The starting design is an 82-residue minibinder that lays two helices across its target, a PD(D/E)XK endonuclease domain-containing protein from Pseudomonadota. All the structures here are predicted, and every change in binding comes from a computer's assessment of those structures, with nothing measured.

Target sequence: MNETTTGLIGEYIAAAAILGLGWRVSMAQQDRVDMVAWYGQDFIRVQAKTASLLDNSNRRSPSHHFQLGHGCKTKKLPTQDDYDVLCLVSPDARRVLFMPVTSVRQYTMRLQPSRFTPEAETDSWDKAVAIVMETRR

Starting binder sequence: QEYSLKELKEIFKFLSEVFKRMKKKIKRRLKKLAKEGGSKKNPERRKRDKLLLKLVKIMDKKMRKAMKKLIKEKKKKEKKKQ

The predicted pose of the binder on its target:
């Protein structure tokens, strides 16, 4: 597990969000899986990606930047072999957004901070999980 | 960008409050189930809530340990840069 300050903070924000949604969470010690969420017999492997804190010194509308690929020289997109659900963390909003790994089609992503709302957090989890479960059938 | 000491303390306070509320909510549910004589028809709900409370307590303890360490390390780094 990478123990950078930003990453560690993001993992706990993500874990708190998933626990708040009623799912159980265990932290993982695996390369691309930060935690496992479960409910009944359903298990979801989750990776958290945490944006840097926003710099408000520029008056333009700042956005969160996320690095979604892996690898140093030759970047690769994640697949279902890596994890099930991506958790995008905004430390500024203290909230997250979820997406199924099958929706990750870019190496980077920009998201406006306004996207990180309580309703979006719940909605994105439900949608991501539904897609993962459909893929497994 | 690195987190400032103030920002780390604010995040720690936020997470502490979140875990505290979760523990309270689960404890209230368990207390209610105990009053109802531990309904014979659904012992699994009580099991699930007991497990959830245990996991929230473990996560809270890990979170607190990690955040206190980050804050302590940030204080040391700020001293050395001065």
């Amino acid at each position: 597990m990478n123990e950078t300050t930003t990453g560690l903070i993001g993992e706990y924000i993500a874990a708190a969000a998933i626990l708040g949604l009623g799912w159980r969470v265990s932290m993982a010690q695996q390369d691309r899986v930060d935690m496992v969420a479960w409910y009944g017999q359903d298990f979801i492997r989750v990776q958290a990606k945490t944006a840097s804190l926003l710099d408000n010194s520029n008056r333009r509308s700042p956005s969160h930047h996320f690095q979604l690929g892996h690898g140093c020289k030759t970047k690769k997109l994640p697949t279902q072999d890596d994890y099930d659900v991506l958790c995008l963390v905004s430390p500024d909003a203290r909230r997250v957004l979820f997406m199924p790994v099958t929706s990750v089609r870019q190496y980077t992503m920009r998201l406006q901070p306004s996207r990180f709302t309580p309703e979006a957090e719940t909605d994105s989890w439900d949608k991501a999980v539904a897609i993962v479960m459909e893929t497994r059938r | 960008q690195e987190y400032s000491l103030k920002e780390l303390k604010e995040i720690f306070k936020f997470l502490s409050e979140v875990f505290k509320r979760m523990k309270k909510k689960i404890k209230r549910r368990l207390k209610k189930l105990a009053k109802e004589g531990g309904s014979k028809k659904n012992p699994e709900r009580r099991k699930r809530d007991k497990l959830l409370l245990k996991l929230v307590k473990i996560m809270d303890k890990k979170m607190r340990k990690a955040m206190k360490k980050l804050i302590k390390e940030k204080k040391k780094k700020e001293k050395k840069k001065q």

Both binder helices lie along a largely nonpolar helical face of the target that includes Ile9, Tyr12, Ala16 and Leu19. The first helix also reaches target Arg94, while the second crosses a strand bearing target Arg24. Each mutant is built on the working design, the best so far, and compared with it. Mutations always refer to the binder.

Glu10, in the first helix, forms a salt bridge with target Arg94. What does p.Glu10Trp do?

Prediction: The mutant ranks far lower, and its position on the target is uncertain. A bulky, neutral ring cannot replace the charge pairing, which is the likely cost.

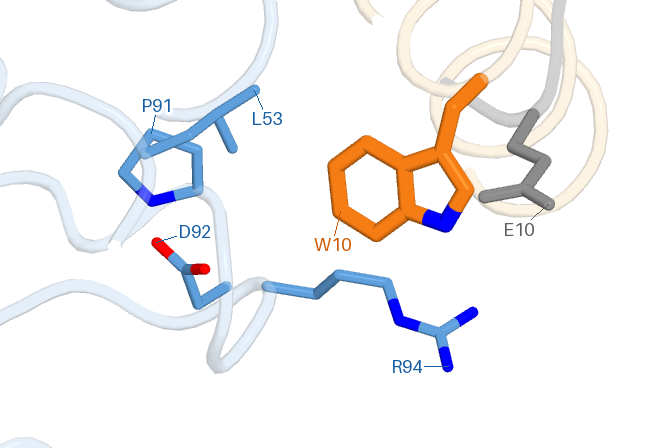
The p.Glu10Trp site near target Leu53, Pro91, Asp92 and Arg94, with the old side chain gray, the new one orange and target residues blue. In every panel, a dashed line is a polar contact in that particular model; the text follows the consensus of the predictions, so the two can differ.

Met67, in the second helix, rests against target Ile9. How does p.Met67Val fare?

Prediction: The calculation strongly disfavors it and yields no reliable placement. Valine is shorter and less suited to helices, so it may fall short of Ile9.

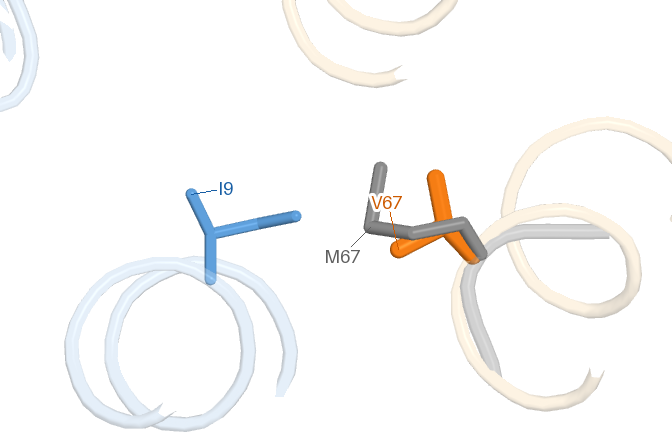
The p.Met67Val site beside target Ile9.

Back at Glu10 and its salt bridge to target Arg94, what happens with p.Glu10Gln?

Prediction: It ranks lower, again without a dependable pose. Glutamine keeps roughly the shape of glutamate, suggesting that the negative charge itself matters.

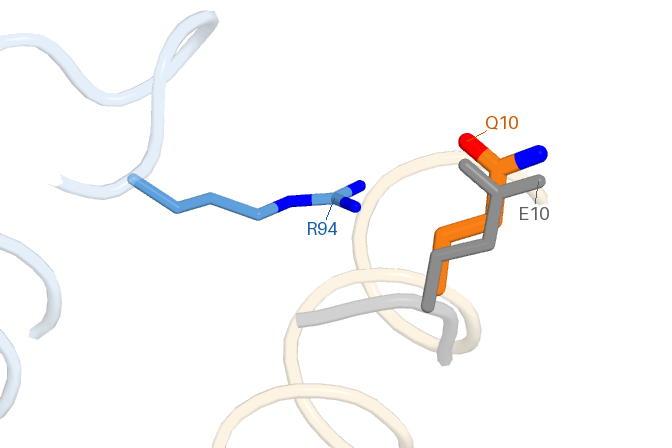
The p.Glu10Gln site beside target Arg94.

Lys62, in the second helix, only grazes target Tyr12. What follows from p.Lys62Arg?

Prediction: This mutant is disfavored. Arginine brushes target Tyr12 and Met27, while binder Tyr3 loses contact with target Pro91. These small shifts offer no clear explanation.

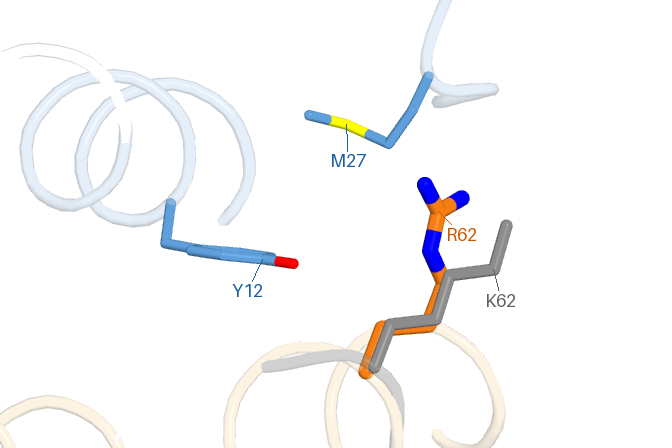
The p.Lys62Arg site with target Tyr12 and Met27.

Leu15, in the first helix, contacts target Tyr12 and Ile13. Met59, in the second, nestles among target Tyr12, Leu19, Val25 and Met27. How does p.Leu15Val/p.Met59Ala compare?

Prediction: It ranks much lower and cannot be placed with confidence. Both mutations shrink side chains at the center of the interface, probably leaving gaps, though their shares of the loss are unknown.

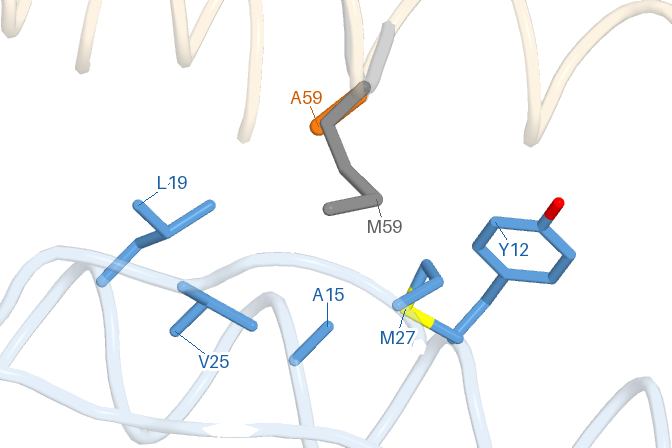
The p.Met59Ala site, overlaid on the earlier design's pose, with target Tyr12, Ala15, Leu19, Val25 and Met27.

Phe19, in the first helix, lies against target Ala16 and Leu19. What is the effect of p.Phe19Leu?

Prediction: The calculation disfavors it heavily, leaving the pose in doubt. Leucine is also nonpolar, so the missing feature may be the flat ring.

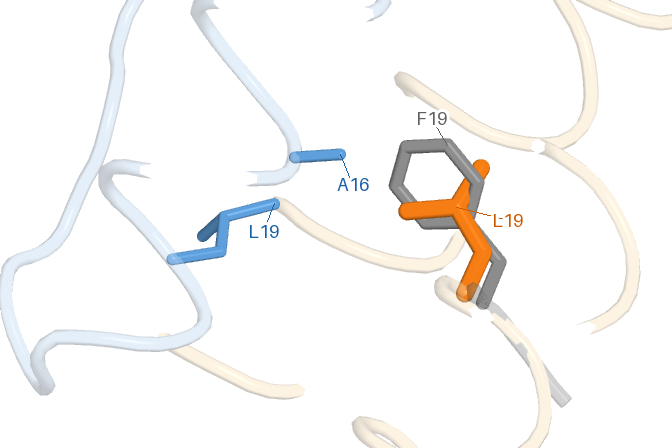
The p.Phe19Leu site with target Ala16 and Leu19.

Gln1, at the binder's tip, skims target Ser52. Arg48, in the second helix, leans on target Arg24 and makes a backbone hydrogen bond with it, bringing like charges together. Where does p.Gln1Leu/p.Arg48Trp rank?

Prediction: It ranks lower, with no trustworthy pose. The repulsion is gone, but tryptophan's bulk or the loss of the polar glutamine may outweigh that relief.

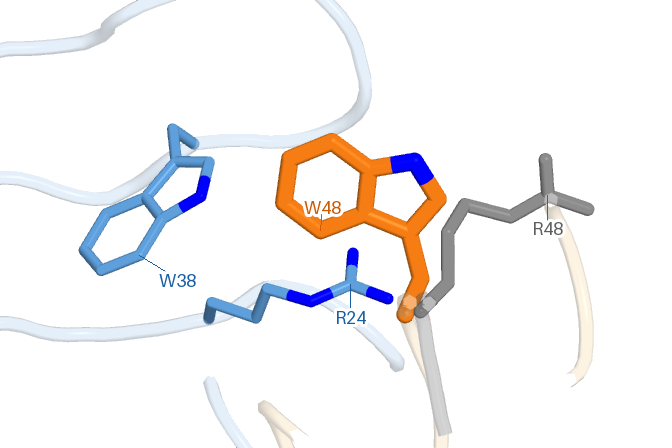
The p.Arg48Trp site with target Arg24 and Trp38.

In the first helix, Leu8 lightly touches target Thr5 and Ile9, and Phe14 lies against target Arg94. What comes of p.Leu8Ile/p.Phe14Leu?

Prediction: The pair is strongly disfavored, and the arrangement of the complex is uncertain. Losing an aromatic face beside arginine could be costly, as could isoleucine's branching near the helix backbone.

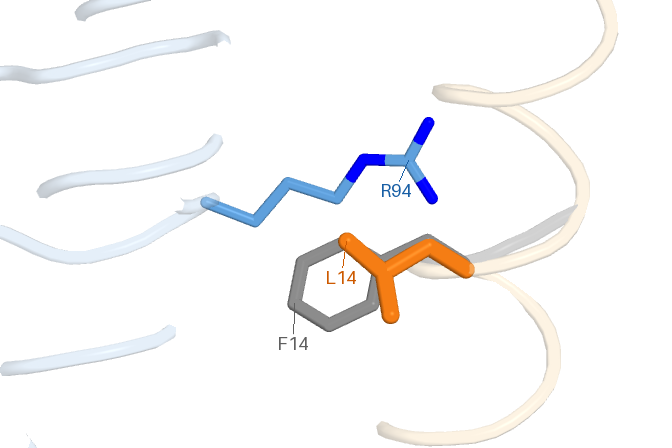
The p.Phe14Leu site, overlaid on the earlier design's pose, beside target Arg94.

Arg48 still places its positive charge beside target Arg24. What does p.Arg48Tyr do?

Prediction: It ranks far higher and becomes the working design. Tyrosine keeps contact with Arg24, and binder Met22 and Leu52 gain target Gly20 and Gly22, respectively, although binder Tyr3 loses target Pro91. A neutral side chain smaller than tryptophan plausibly removes the repulsion without crowding the site.

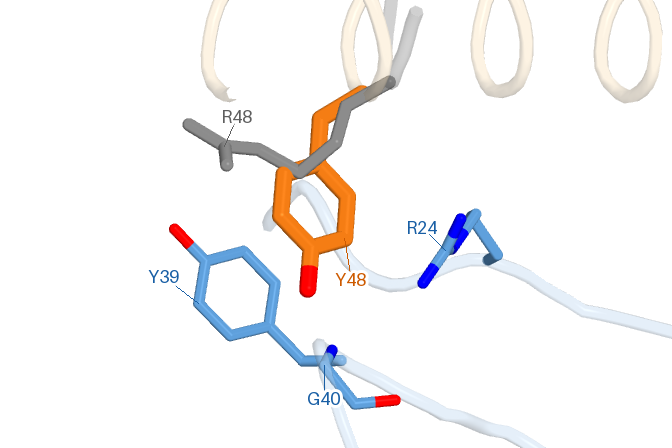
The p.Arg48Tyr site with target Arg24, Tyr39 and Gly40.

On this new background, how does p.Phe19Tyr affect the ring that meets target Ala16 and Leu19?

Prediction: The mutant ranks much lower. Tyrosine retains both contacts, but binder Met22 loses target Gly20. The added hydroxyl may make the ring too long for this spot.

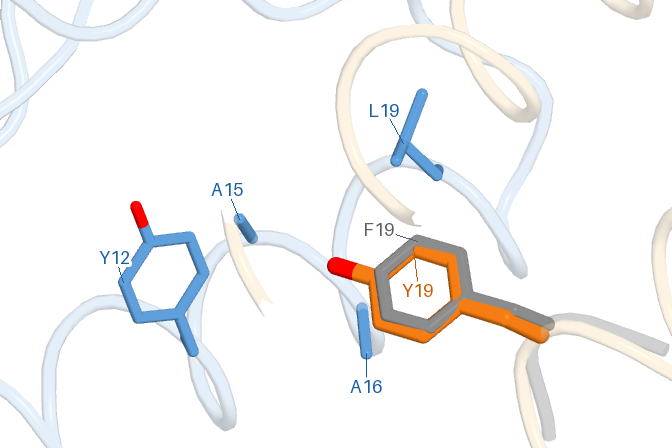
The p.Phe19Tyr site with target Tyr12, Ala15, Ala16 and Leu19.

Tyr3, in the opening loop, touches target Thr5, Thr6, Ile9 and Leu53. Leu70, in the second helix, meets target Thr5 and Leu8. What happens with p.Tyr3Pro/p.Leu70Phe?

Prediction: The calculation disfavors it by a wide margin. Proline keeps only target Leu53, while phenylalanine adds target Ile9. Binder Leu52 and Lys62 also lose target Gly22 and Tyr12, respectively. Losing tyrosine's broad coverage is a plausible cause, but neither mutation is tested alone.

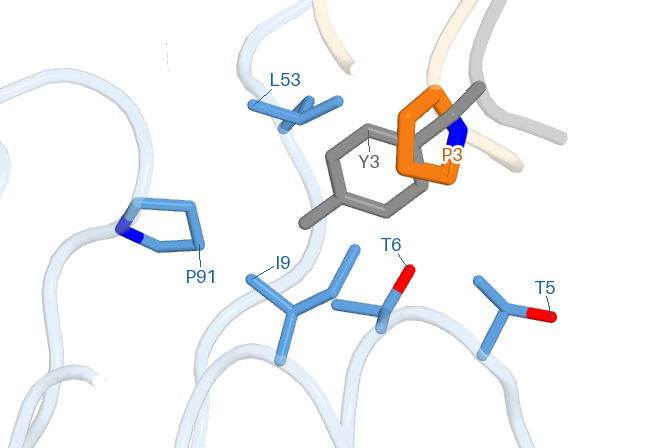
The p.Tyr3Pro site with target Thr5, Thr6, Ile9, Leu53 and Pro91.

With Tyr48 now present, Phe19 still contacts target Ala16 and Leu19. How does p.Phe19Leu fare here?

Prediction: Once more it ranks far lower and lacks a reliable pose. The repeat supports the idea that leucine's shape fits this site poorly.

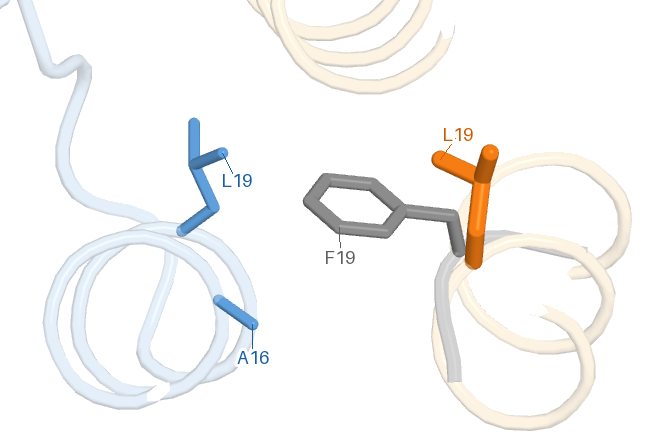
The p.Phe19Leu site, overlaid on the earlier design's pose, with target Ala16 and Leu19.

Glu10 pairs with target Arg94, while Leu52, in the second helix, covers target Gly22 and Arg24. Where does p.Glu10Asp/p.Leu52Asn rank?

Prediction: It ranks lower. Aspartate scarcely reaches Arg94, and asparagine keeps Arg24 but loses Gly22. Other contacts shuffle, with binder Val18 gaining target Ala16 as binder Phe19 and Met22 lose it. Either the shorter acid or the lost nonpolar cover could be responsible.

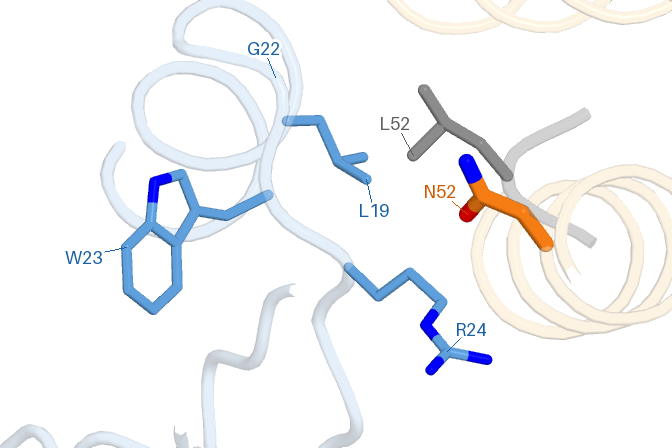
The p.Leu52Asn site with target Leu19, Gly22, Trp23 and Arg24.

What does p.Leu52Ile alone do at the same contact with target Gly22 and Arg24?

Prediction: It is strongly disfavored. Isoleucine also loses Gly22, and binder Leu55 and Lys62 part from target Trp38 and Tyr12, respectively. Leucine's particular shape seems to matter, since an equally nonpolar isomer cannot stand in.

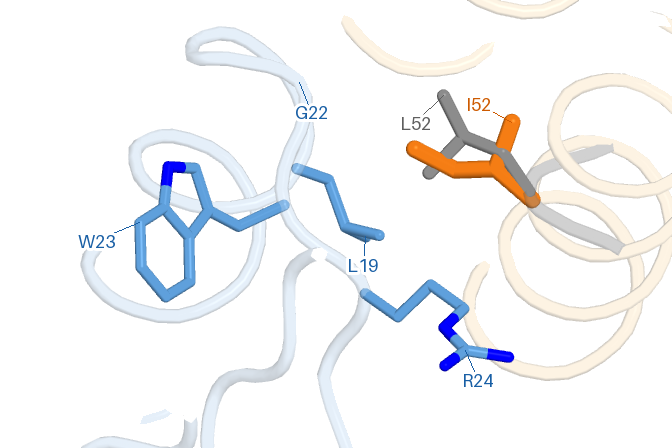
The p.Leu52Ile site with target Leu19, Gly22, Trp23 and Arg24.

Val56, in the second helix, touches target Leu19, and Leu70 meets target Thr5 and Leu8. What follows from p.Val56Leu/p.Leu70Glu?

Prediction: The mutant ranks far lower, with no convincing placement. The larger leucine may crowd target Leu19, or glutamate may put a charge against a mostly nonpolar surface.

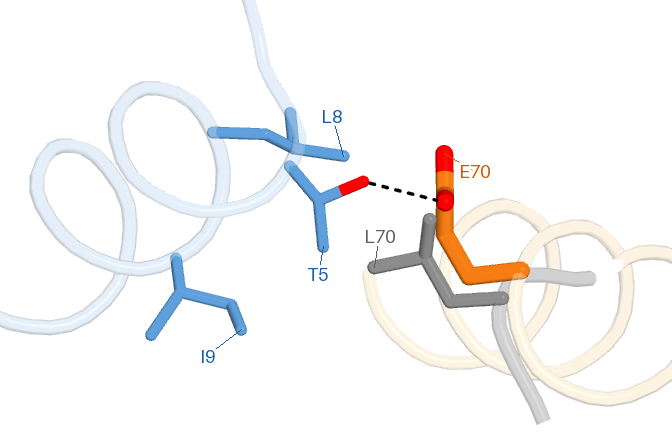
The p.Leu70Glu site with target Thr5, Leu8 and Ile9.

Met22, in the first helix, lies over target Ala16, Leu19 and Gly20. What is the effect of p.Met22Ile?

Prediction: The calculation favors it, and it becomes the working design. Isoleucine keeps Leu19 and Gly20, so added contacts do not explain the gain. A compact, less flexible side chain may suit this shallow patch.

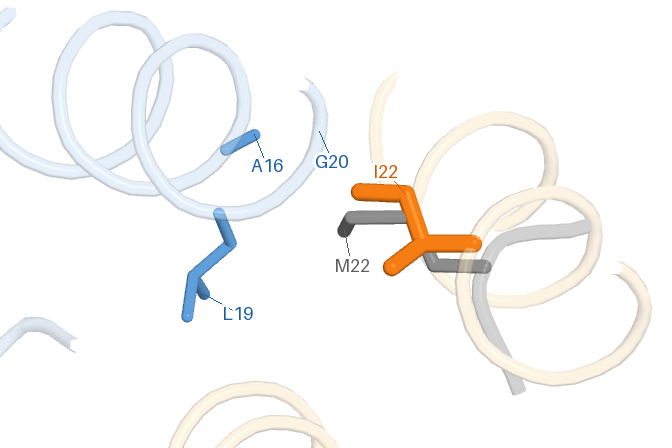
The p.Met22Ile site with target Ala16, Leu19 and Gly20.

Tyr48 now rests against target Arg24 and Tyr39 and hydrogen-bonds to the backbone of target Gly22. How does p.Tyr48Asn compare?

Prediction: It ranks about level, so Tyr48 stays. Asparagine trades those contacts for a hydrogen bond to Arg24. This suggests that the earlier gain owed more to removing the positive charge than to adding a ring.

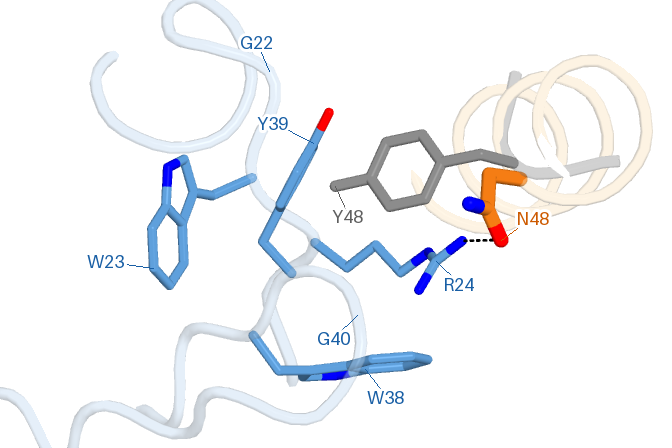
The p.Tyr48Asn site with target Gly22, Trp23, Arg24, Trp38, Tyr39 and Gly40.

Ile11, in the first helix, contacts target Ile9. Leu55, in the second, contacts target Arg24 and Trp38. What comes of p.Ile11Phe/p.Leu55Asp?

Prediction: The pair ranks higher and is carried forward. Phenylalanine keeps Ile9 and extends to target Pro91 and Arg94, while aspartate gives up Trp38 and forms a salt bridge with Arg24. Binder Gln1, Tyr48 and Lys62 gain hydrogen bonds involving backbone atoms, though binder Phe19 loses target Leu19. Broader coverage and charge pairing could both help, but their effects cannot be separated.

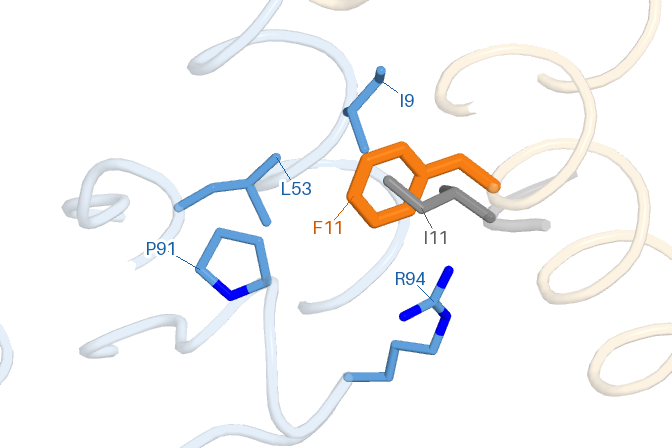
The p.Ile11Phe site with target Ile9, Leu53, Pro91 and Arg94.

Phe19 now rests only on target Ala16. What does p.Phe19His do?

Prediction: The ranking is essentially unchanged, and Phe19 stays. Histidine just brushes Ala16, binder Ile22 loses the contact it has by now made with that residue, and binder Phe11 gains target Ile13. A compact, flat ring may suffice where leucine and tyrosine do not, or the position may matter less on this background.

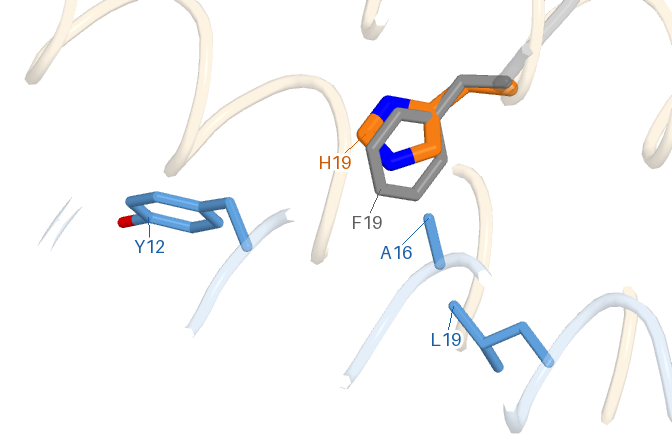
The p.Phe19His site with target Tyr12, Ala16 and Leu19.

The best design overall is p.Ile11Phe/p.Met22Ile/p.Arg48Tyr/p.Leu55Asp. It ranks far above the start, and its interface is predicted with confidence.

Final binder sequence: QEYSLKELKEFFKFLSEVFKRIKKKIKRRLKKLAKEGGSKKNPERRKYDKLLLKDVKIMDKKMRKAMKKLIKEKKKKEKKKQ

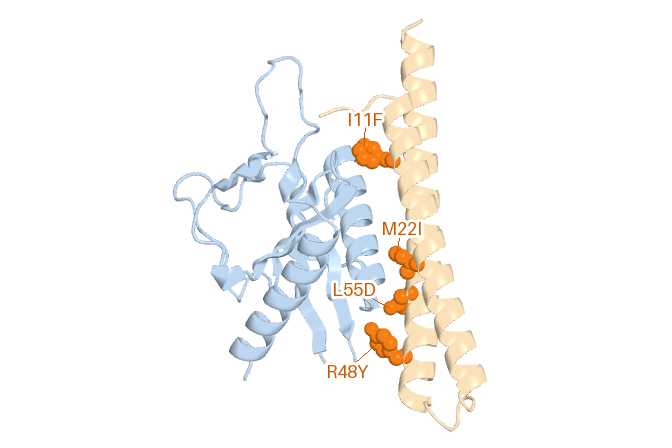
The whole final complex, with the target pale blue, the binder pale orange and side chains that differ from the start shown as orange spheres.

The predictions favor a binder that covers the target's helical face, from Ile9 through Tyr12 to Gly20, with closely fitted nonpolar side chains. Binder Leu15 and Met59 sit at the center, with Met67 on target Ile9, Ile22 over target Gly20, and a compact ring at binder position 19. Binder Tyr3 and Leu70 cover the end near target Thr5.

Around target Arg24, the predictions favor a neutral, hydrogen-bonding tyrosine or asparagine at binder position 48 and leucine at 52. Near target Arg94, they favor keeping binder Phe14 and Glu10, although that salt bridge is not evident in the final model. Binder Phe11 near Arg94 and Asp55 beside Arg24 are supported only as a pair. The changes to avoid, by these calculations, are placing positive charge beside target Arg24, shrinking the central side chains, and assuming that similar residues, such as leucine and isoleucine or phenylalanine and tyrosine, are interchangeable.